The target is a DNA-binding response regulator from a Gammaproteobacteria bacterium.

Target sequence: MLIRILIVDHQRLVRQSLATMLRQDPDLRVVGEAADGHEAFTLALEKKPHIVLLDAQLPKLSAANTLRMLLGCSPDTRVLILAEDQDNPHVAIGLEAGAVGCILKDVDRHELTRIIKHYAQHVNPLASPFLTAAEVREPDARPAAAYLLTRREQEIVEMLARGLRSAELARALSISVETVKVHIQHIYRKMGVKNRVEMILHLQSGKPGADGEGISTPRE

Starting minibinder sequence: SDDELFSELLDVLFSFLRNGNDDDEAFKRALRRVIRKYNVSAEAARYFLEFLMEAFRRLKEARRRKR

A model of the two together, with the target as the first chain:
């Protein structure tokens, strides 16, 4: 199946680099390039891409509004956010607005094509009815260290995501606050995140924890 | 801001499309009402009107072809 791709990024060198990498794969076709949301909308209607690569930080019209317009006009099109790093706050905003995942701009060709093919070909009836943008997330281009969360660690992650503080976790788990803090730091290290916000964004990427959850990655 | 304005204009666009309302003049009036709330320049207002009217036209045509 030929996968039709629209590249939307304000930086010409980024577009050129991505297009060059994508054209090396016979299953992929770059059908257009746009520097802003207006061009992206026009090209999306004309070319009907399967995948849009969308710069997290567009000038003039924001990536979030561009994304809403693209999905409202072509709900079968899937949008992947392009970002400089996983800590970019516009990544979280784009995922909440309906992007299916994120790709770092320093990605190599092999990872880029793997991610695009995954999201273009992902038609899983069981996954589709139960997934939201917050639960569906591409792997980080530089994968986090492989990790397995224990049952205790999974409980802590769930409570942290609900907003519980360390003292509340300590009471719920019948352990000291100091022990809770050690667990939290260990969990963050395992997940490759620095704090609660990054942990929540990582979980919204659709990478549930290891040990039957499948969480791996990133950011931000 | 211009981003907030555009978000409301998109709400109008998708409301008309969802309801099957094809009335160009009603759509234009709805857009102008939203634009007035934001007190933008005449040039910005013209840009948004032209863009959203073209989007409305193209999306109506695209939906008609799927029928």
């Amino acid at each position: 199946m030929l996968i039709r791709i629209l590249i939307v990024d304000h930086q010409r060198l980024v577009r050129q680099s991505l297009a060059t990498m994508l054209r090396q794969d016979p299953d992929l076709r770059v059908v257009g390039e746009a520097a802003d949301g207006h061009e992206a909308f026009t090209l999306a209607l004309e070319k009907k891409p399967h995948i849009v690569l969308l710069d997290a930080q567009l000038p003039k019209l924001s990536a979030a509004n561009t994304l809403r317009m693209l999905l409202g006009c072509s709900p079968d099109t899937r949008v992947l956010i392009l970002a400089e790093d996983q800590d970019n706050p516009h990544v979280a905003i784009g995922l909440e607005a309906g992007a299916v995942g994120c790709i770092l701009k320093d990605v190599d060709r092999h990872e880029l094509t793997r991610i695009i093919k995954h999201y273009a070909q992902h038609v899983n009836p069981l996954a589709s009815p139960f997934l939201t943008a917050a639960e569906v997330r591409e792997p980080d281009a530089r994968p986090a260290a492989a990790y397995l969360l224990t049952r205790r660690e999974q409980e802590i992650v769930e409570m942290l995501a609900r907003g519980l503080r360390s003292a509340e976790l300590a009471r719920a788990l019948s352990i000291s606050v100091e022990t809770v803090k050690v667990h939290i730091q260990h969990i963050y290290r395992k997940m490759g995140v620095k704090n609660r916000v990054e942990m929540i964004l990582h979980l919204q990427s659709g990478k549930p924890g290891a040990d039957g959850e499948g969480i791996s990655t990133p950011r931000e | 801001s211009d981003d907030e304005l555009f978000s409301e204009l998109l709400d109008v666009l998708f409301s008309f499309l969802r309801n099957g309302n094809d009335d160009d003049e009603a759509f234009k009036r709805a857009l102008r009402r939203v634009i007035r709330k934001y007190n933008v320049s005449a040039e910005a207002a013209r840009y948004f009107l032209e863009f959203l009217m073209e989007a409305f036209r193209r999306l109506k045509e695209a939906r008609r072809r799927k029928r």

All structures and binding effects here are model predictions, so experiments might show something different.

## Candidate 1: D3N and F6Y

Replacements D3N and F6Y, in the binder's first helix, greatly reduce predicted binding. Originally, D3 hydrogen-bonds to target S62 and N65, while F6 rests against target L61, N65 and M69. The altered binder cannot be placed reliably. Losing the charge or adding a hydroxyl beside hydrophobic side chains could each be responsible.

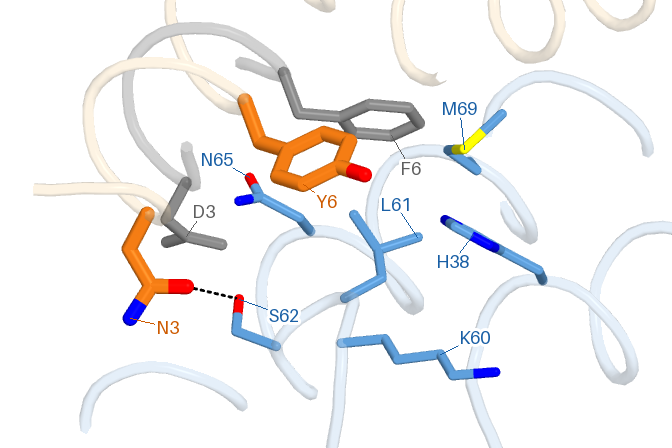
D3N and F6Y near target L61, S62, N65 and M69, with old side chains in gray, new ones in orange and target residues in blue. The close-ups each come from a single predicted structure, whose polar contacts are dashed; the text goes by what most predictions agree on, which may be fewer bonds.

## Candidate 2: L10F and F14W

Introducing L10F and F14W into the same helix is expected to reduce affinity sharply. Binder L10 lies against target N65, R68 and M69, and F14 against target M69 and G72. With the larger rings, no dependable binding arrangement emerges, perhaps because this target helix leaves too little room for one or both.

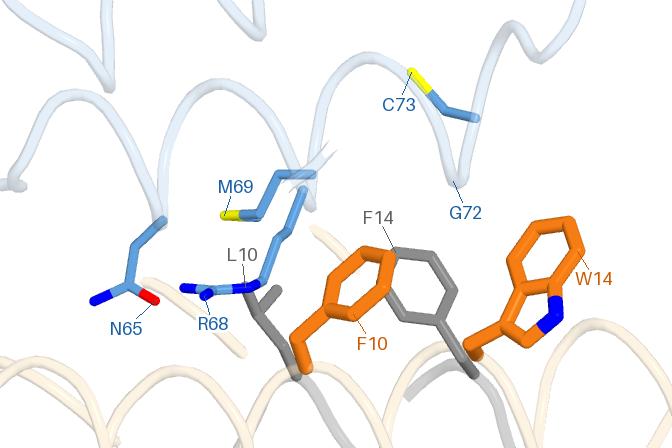
L10F and F14W beside target N65, R68, M69, G72 and C73.

## Candidate 3: A62E

With A62E in the binder's third helix, predicted binding is essentially unchanged. Alanine has no stable target contact, whereas glutamate forms a salt bridge with target K48. Such a pair may gain little over leaving both charges in water. The starting design is retained.

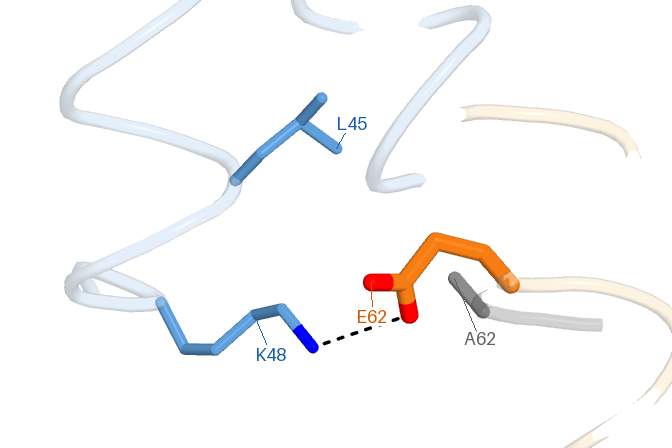
A62E with target L45 and K48.

## Candidate 4: R32I and V34I

Together, R32I and V34I in the binder's second helix improve predicted binding. Neither position steadily touches the target before or after. Elsewhere, binder F51 gains packing against target L61, and D3 loses its hydrogen bond to the backbone of target S62. An indirect adjustment of the helices is plausible, though neither replacement can be credited alone. This becomes the best design so far.

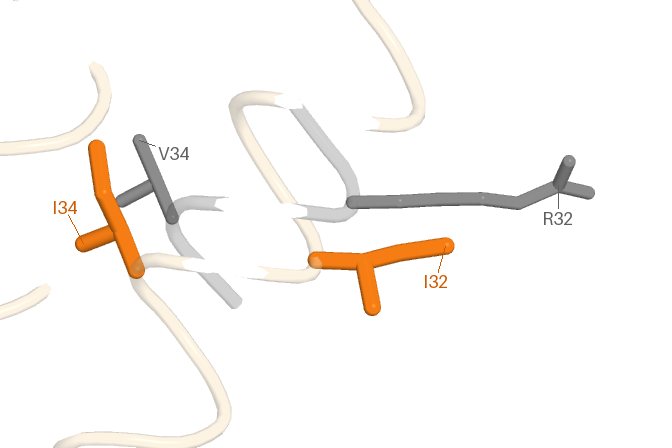
R32I and V34I, with no target residue near enough to show.

## Candidate 5: A26E and A62E

Adding A26E and A62E leaves predicted binding about the same. Binder position 26, in the second helix, stays out of contact, and E62 again pairs with target K48 without evident benefit. Neither replacement is kept.

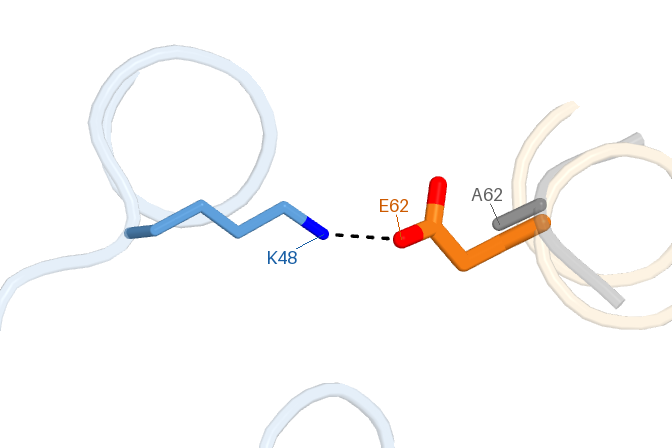
A62E beside target K48.

## Candidate 6: L17H

The first-helix replacement L17H is expected to reduce affinity. Neither side chain contacts the target consistently, but the interface shifts. Binder F14 gains contact with target M69, while S7 loses a backbone hydrogen bond to target R68, and L10 and F51 lose packing against target R68 and F41, respectively. Leucine may support the binder's fold better than the more polar histidine.

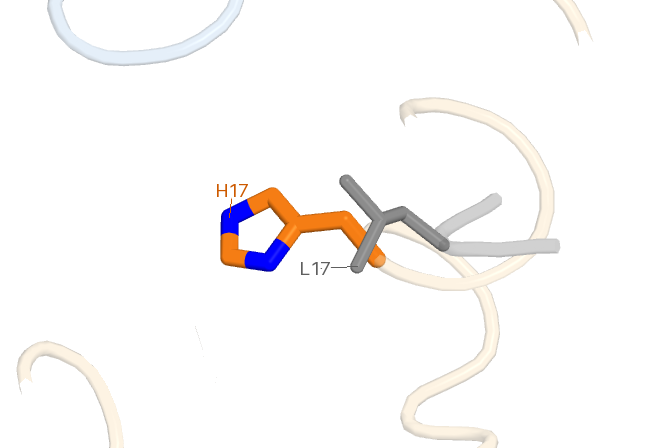
L17H, with no target residue within drawing range.

## Candidate 7: L10N

Predicted binding is reduced by L10N. Leucine packs against target N65, R68 and M69, whereas asparagine only grazes the latter two. Target R68 also loses its hydrogen bonds with binder S7 and its salt bridge with binder D11. New packing by binder F14, Y47 and F51, against target C73, K60 and G37 respectively, does not compensate. A hydrophobic side chain probably better suits the methionine and the aliphatic stem of the arginine.

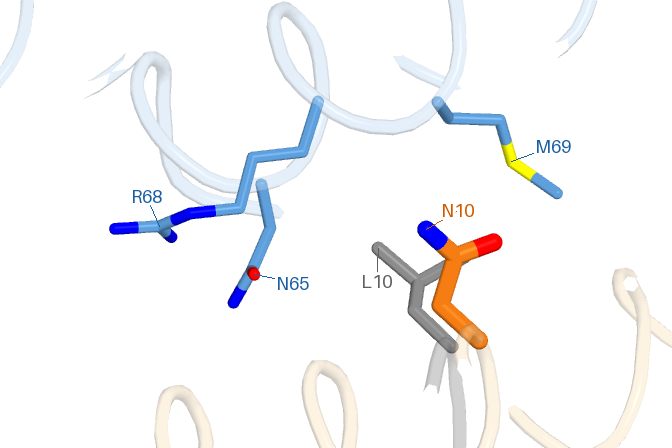
L10N facing target N65, R68 and M69.

## Candidate 8: Y47V

In the third helix, Y47V reduces predicted binding. Tyrosine lightly brushes target H38 and K60, but valine makes no lasting contact, and binder F51 loses its packing against target L61. The short, branched side chain may lack the reach to support this part of the interface.

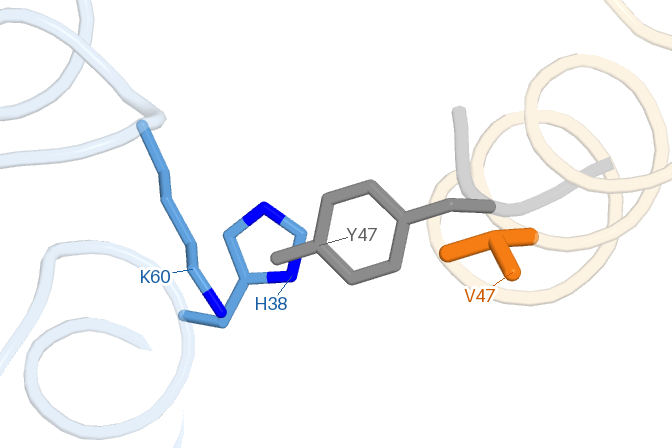
Y47V with target H38 and K60.

## Candidate 9: F14L and A62E

Combining F14L with A62E is expected to reduce affinity. In the best design so far, F14 lies against target R68 and G72, and leucine keeps only G72. Binder E62 pairs with target K48, Y47 packs against and hydrogen-bonds to target H38, and D3 regains its bond to the backbone of target S62. However, the backbone hydrogen bond from S7 to target R68 disappears, as does F51 packing against target L61. Since A62E is neutral in earlier candidates, loss of the aromatic ring is the likelier cause.

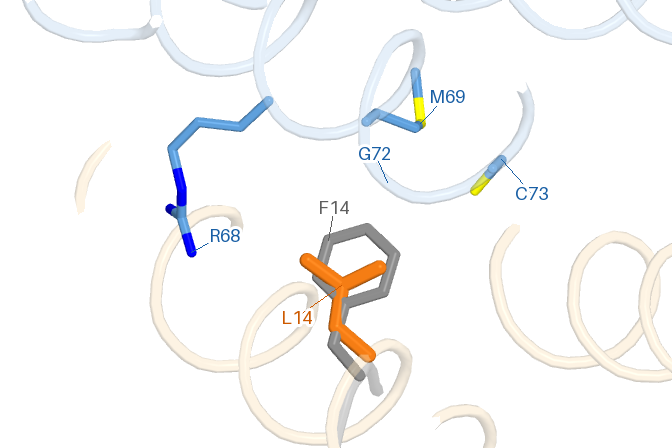
F14L near target R68, M69, G72 and C73.

## Candidate 10: D2A and L17H

With D2A and L17H in the first helix, predicted binding is greatly reduced. Neither position has a stable target contact in either design. Binder F14 gains target M69, and F51 loses target L61. These changes do not explain why the decline exceeds that of L17H alone.

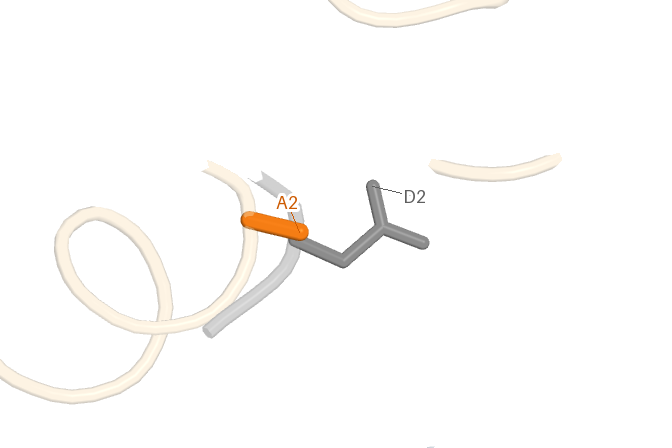
D2A, with no target residue close enough to appear.

## Candidate 11: F14L and K66A

Pairing F14L with the third-helix replacement K66A reduces predicted binding. Leucine again keeps target G72 but not R68, and binder F51 again loses target L61. Binder position 66 makes no steady contact either way. Although F14L is not isolated, its recurrence suggests that phenylalanine's broad ring covers this target helix better.

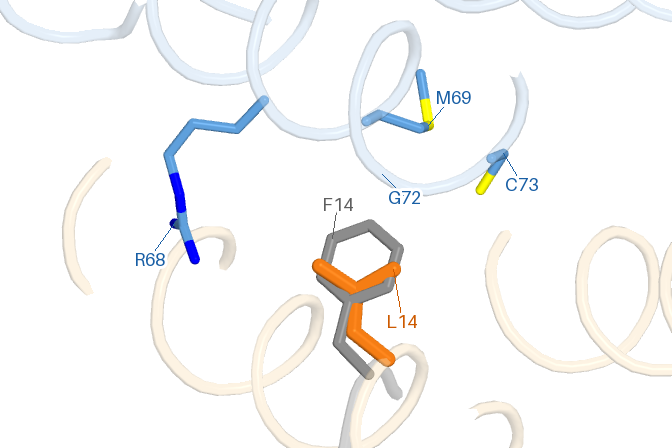
F14L alongside target R68, M69, G72 and C73.

## Candidate 12: F6T and Y47F

Replacements F6T and Y47F are expected to reduce affinity severely. Beforehand, F6 sits against target L61, N65 and M69, and Y47 skims target H38 and K60. Afterwards, the binder's placement is too uncertain to assign contacts. Threonine may be too small and polar for its site, but loss of the tyrosine hydroxyl could also contribute.

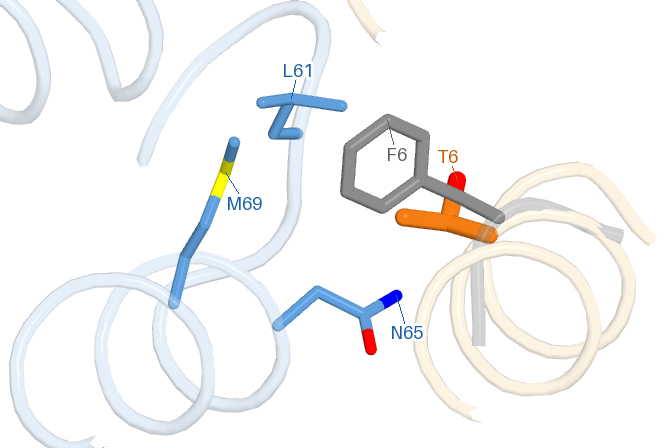
F6T near target L61, N65 and M69, with the variant superimposed on the earlier design's pose.

## Candidate 13: R57G and A62E

With R57G and A62E in the third helix, predicted binding is improved. Binder E62 forms the salt bridge to target K48 that alanine cannot, while position 57 has no regular target contact before or after. The bridge brings no gain in earlier candidates, so R57G or the combination may matter, although the contacts do not show how. Both replacements join R32I and V34I in the best design so far.

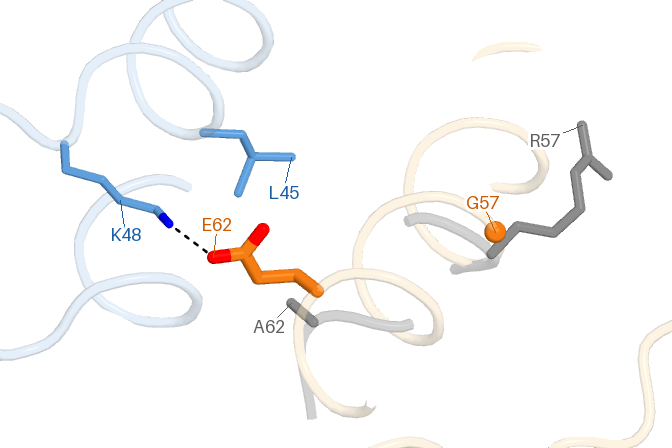
A62E and R57G, shown with target L45 and K48.

## Candidate 14: E62Q

Predicted binding is about unchanged by E62Q. The salt bridge to target K48 gives way to glancing contacts with target L45, K48 and C73. A neutral polar side chain of similar length thus appears sufficient, but E62 is retained.

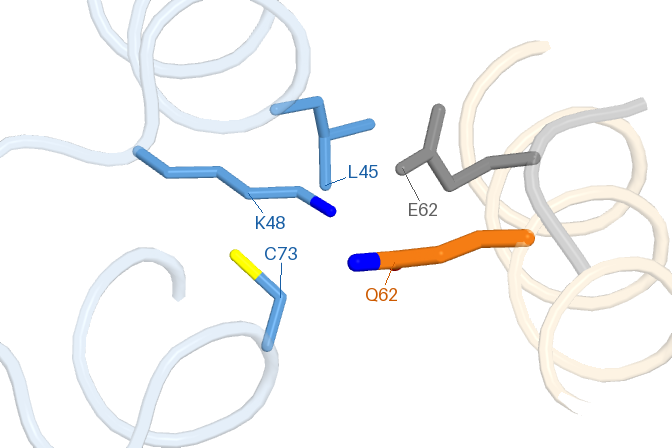
E62Q among target L45, K48 and C73.

## Candidate 15: D2A

On its own, D2A has no appreciable effect on predicted binding and is not adopted. Neither aspartate nor alanine engages the target steadily. The large decline in candidate 10 may therefore depend on the combination with L17H, although the parent designs differ.

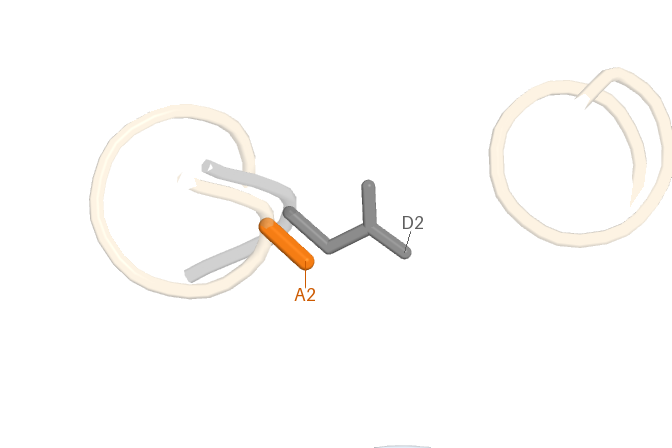
D2A, too distant for any target residue to be drawn.

## Candidate 16: Y47H and E62L

Together, Y47H and E62L greatly reduce predicted binding. Where tyrosine lightly touches target H38 and K60, histidine packs against H38, and binder E54 loses its hydrogen bond to that residue. Leucine trades the salt bridge with target K48 for marginal contact. Because E62Q is tolerated, the lost charge alone seems an unlikely cause. Disturbance around target H38, or a hydrophobic group beside the lysine, may be responsible.

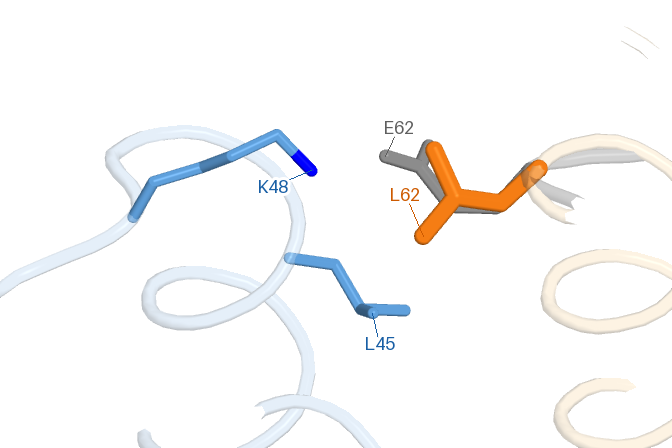
E62L near target L45 and K48, with the old binder superimposed on the new pose.

## Candidate 17: S41A

The loop replacement S41A is expected to enhance affinity, and it is kept. Neither serine nor alanine makes a persistent target contact, so the contacts offer no explanation. Removing the hydroxyl might alter how the binder's loop positions the adjoining helices.

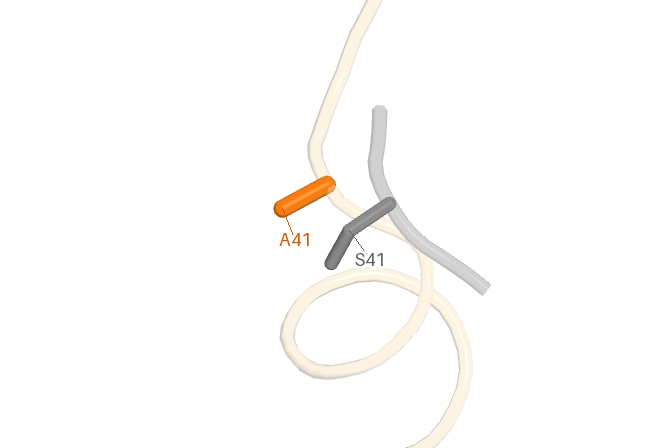
S41A, with no target residue near enough to include.

## The final design and the target's preferences

Candidate 17 is the best design overall. It carries R32I, V34I, S41A, R57G and A62E, and its predicted binding is greatly improved over the start.

Final sequence: SDDELFSELLDVLFSFLRNGNDDDEAFKRALIRIIRKYNVAAEAARYFLEFLMEAFGRLKEERRRKR

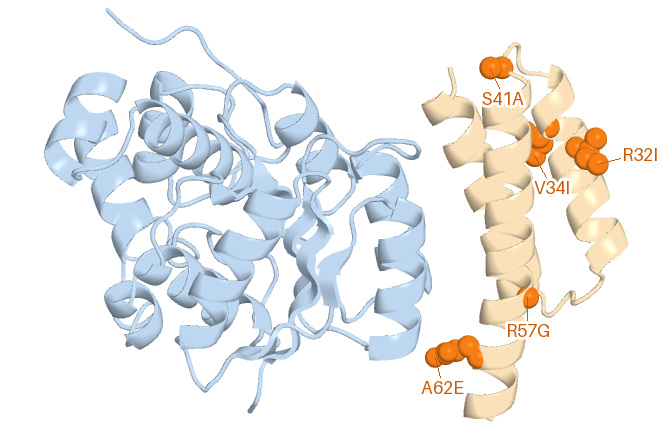
The whole final complex, with the target in pale blue, the binder in pale orange and side chains that differ from the start as orange spheres.

The confidently modelled interface rests on the binder's first and third helices. In the first, the predictions favor phenylalanine at position 6 against target L61, N65 and M69, leucine at 10 against target R68 and M69, and phenylalanine at 14 against target G72 and C73. Binder D3 borders this hydrophobic strip with hydrogen bonds to target S62 and N65.

In the third helix, aromatic F51 spans target H38, F41, L61 and M69, while small A55, long R58 and hydrophobic L59 together cover target F41, L45 and C73. Binder E54 hydrogen-bonds to target H38. These positions are never varied, so their preferences are inferred from structure alone. The predictions also favor tyrosine at 47, beside target K60, and accept glutamate or glutamine at 62, near target K48.

The predictions argue against a polar residue at binder position 10, histidine at 17 and valine at 47. Less conclusively, because the replacements come in pairs, they disfavor changing F6, shrinking F14, enlarging L10 and F14 together, or combining Y47H with E62L. Every predicted improvement involves a position without steady target contact, which favors preserving the hydrophobic face while varying the scaffold around it.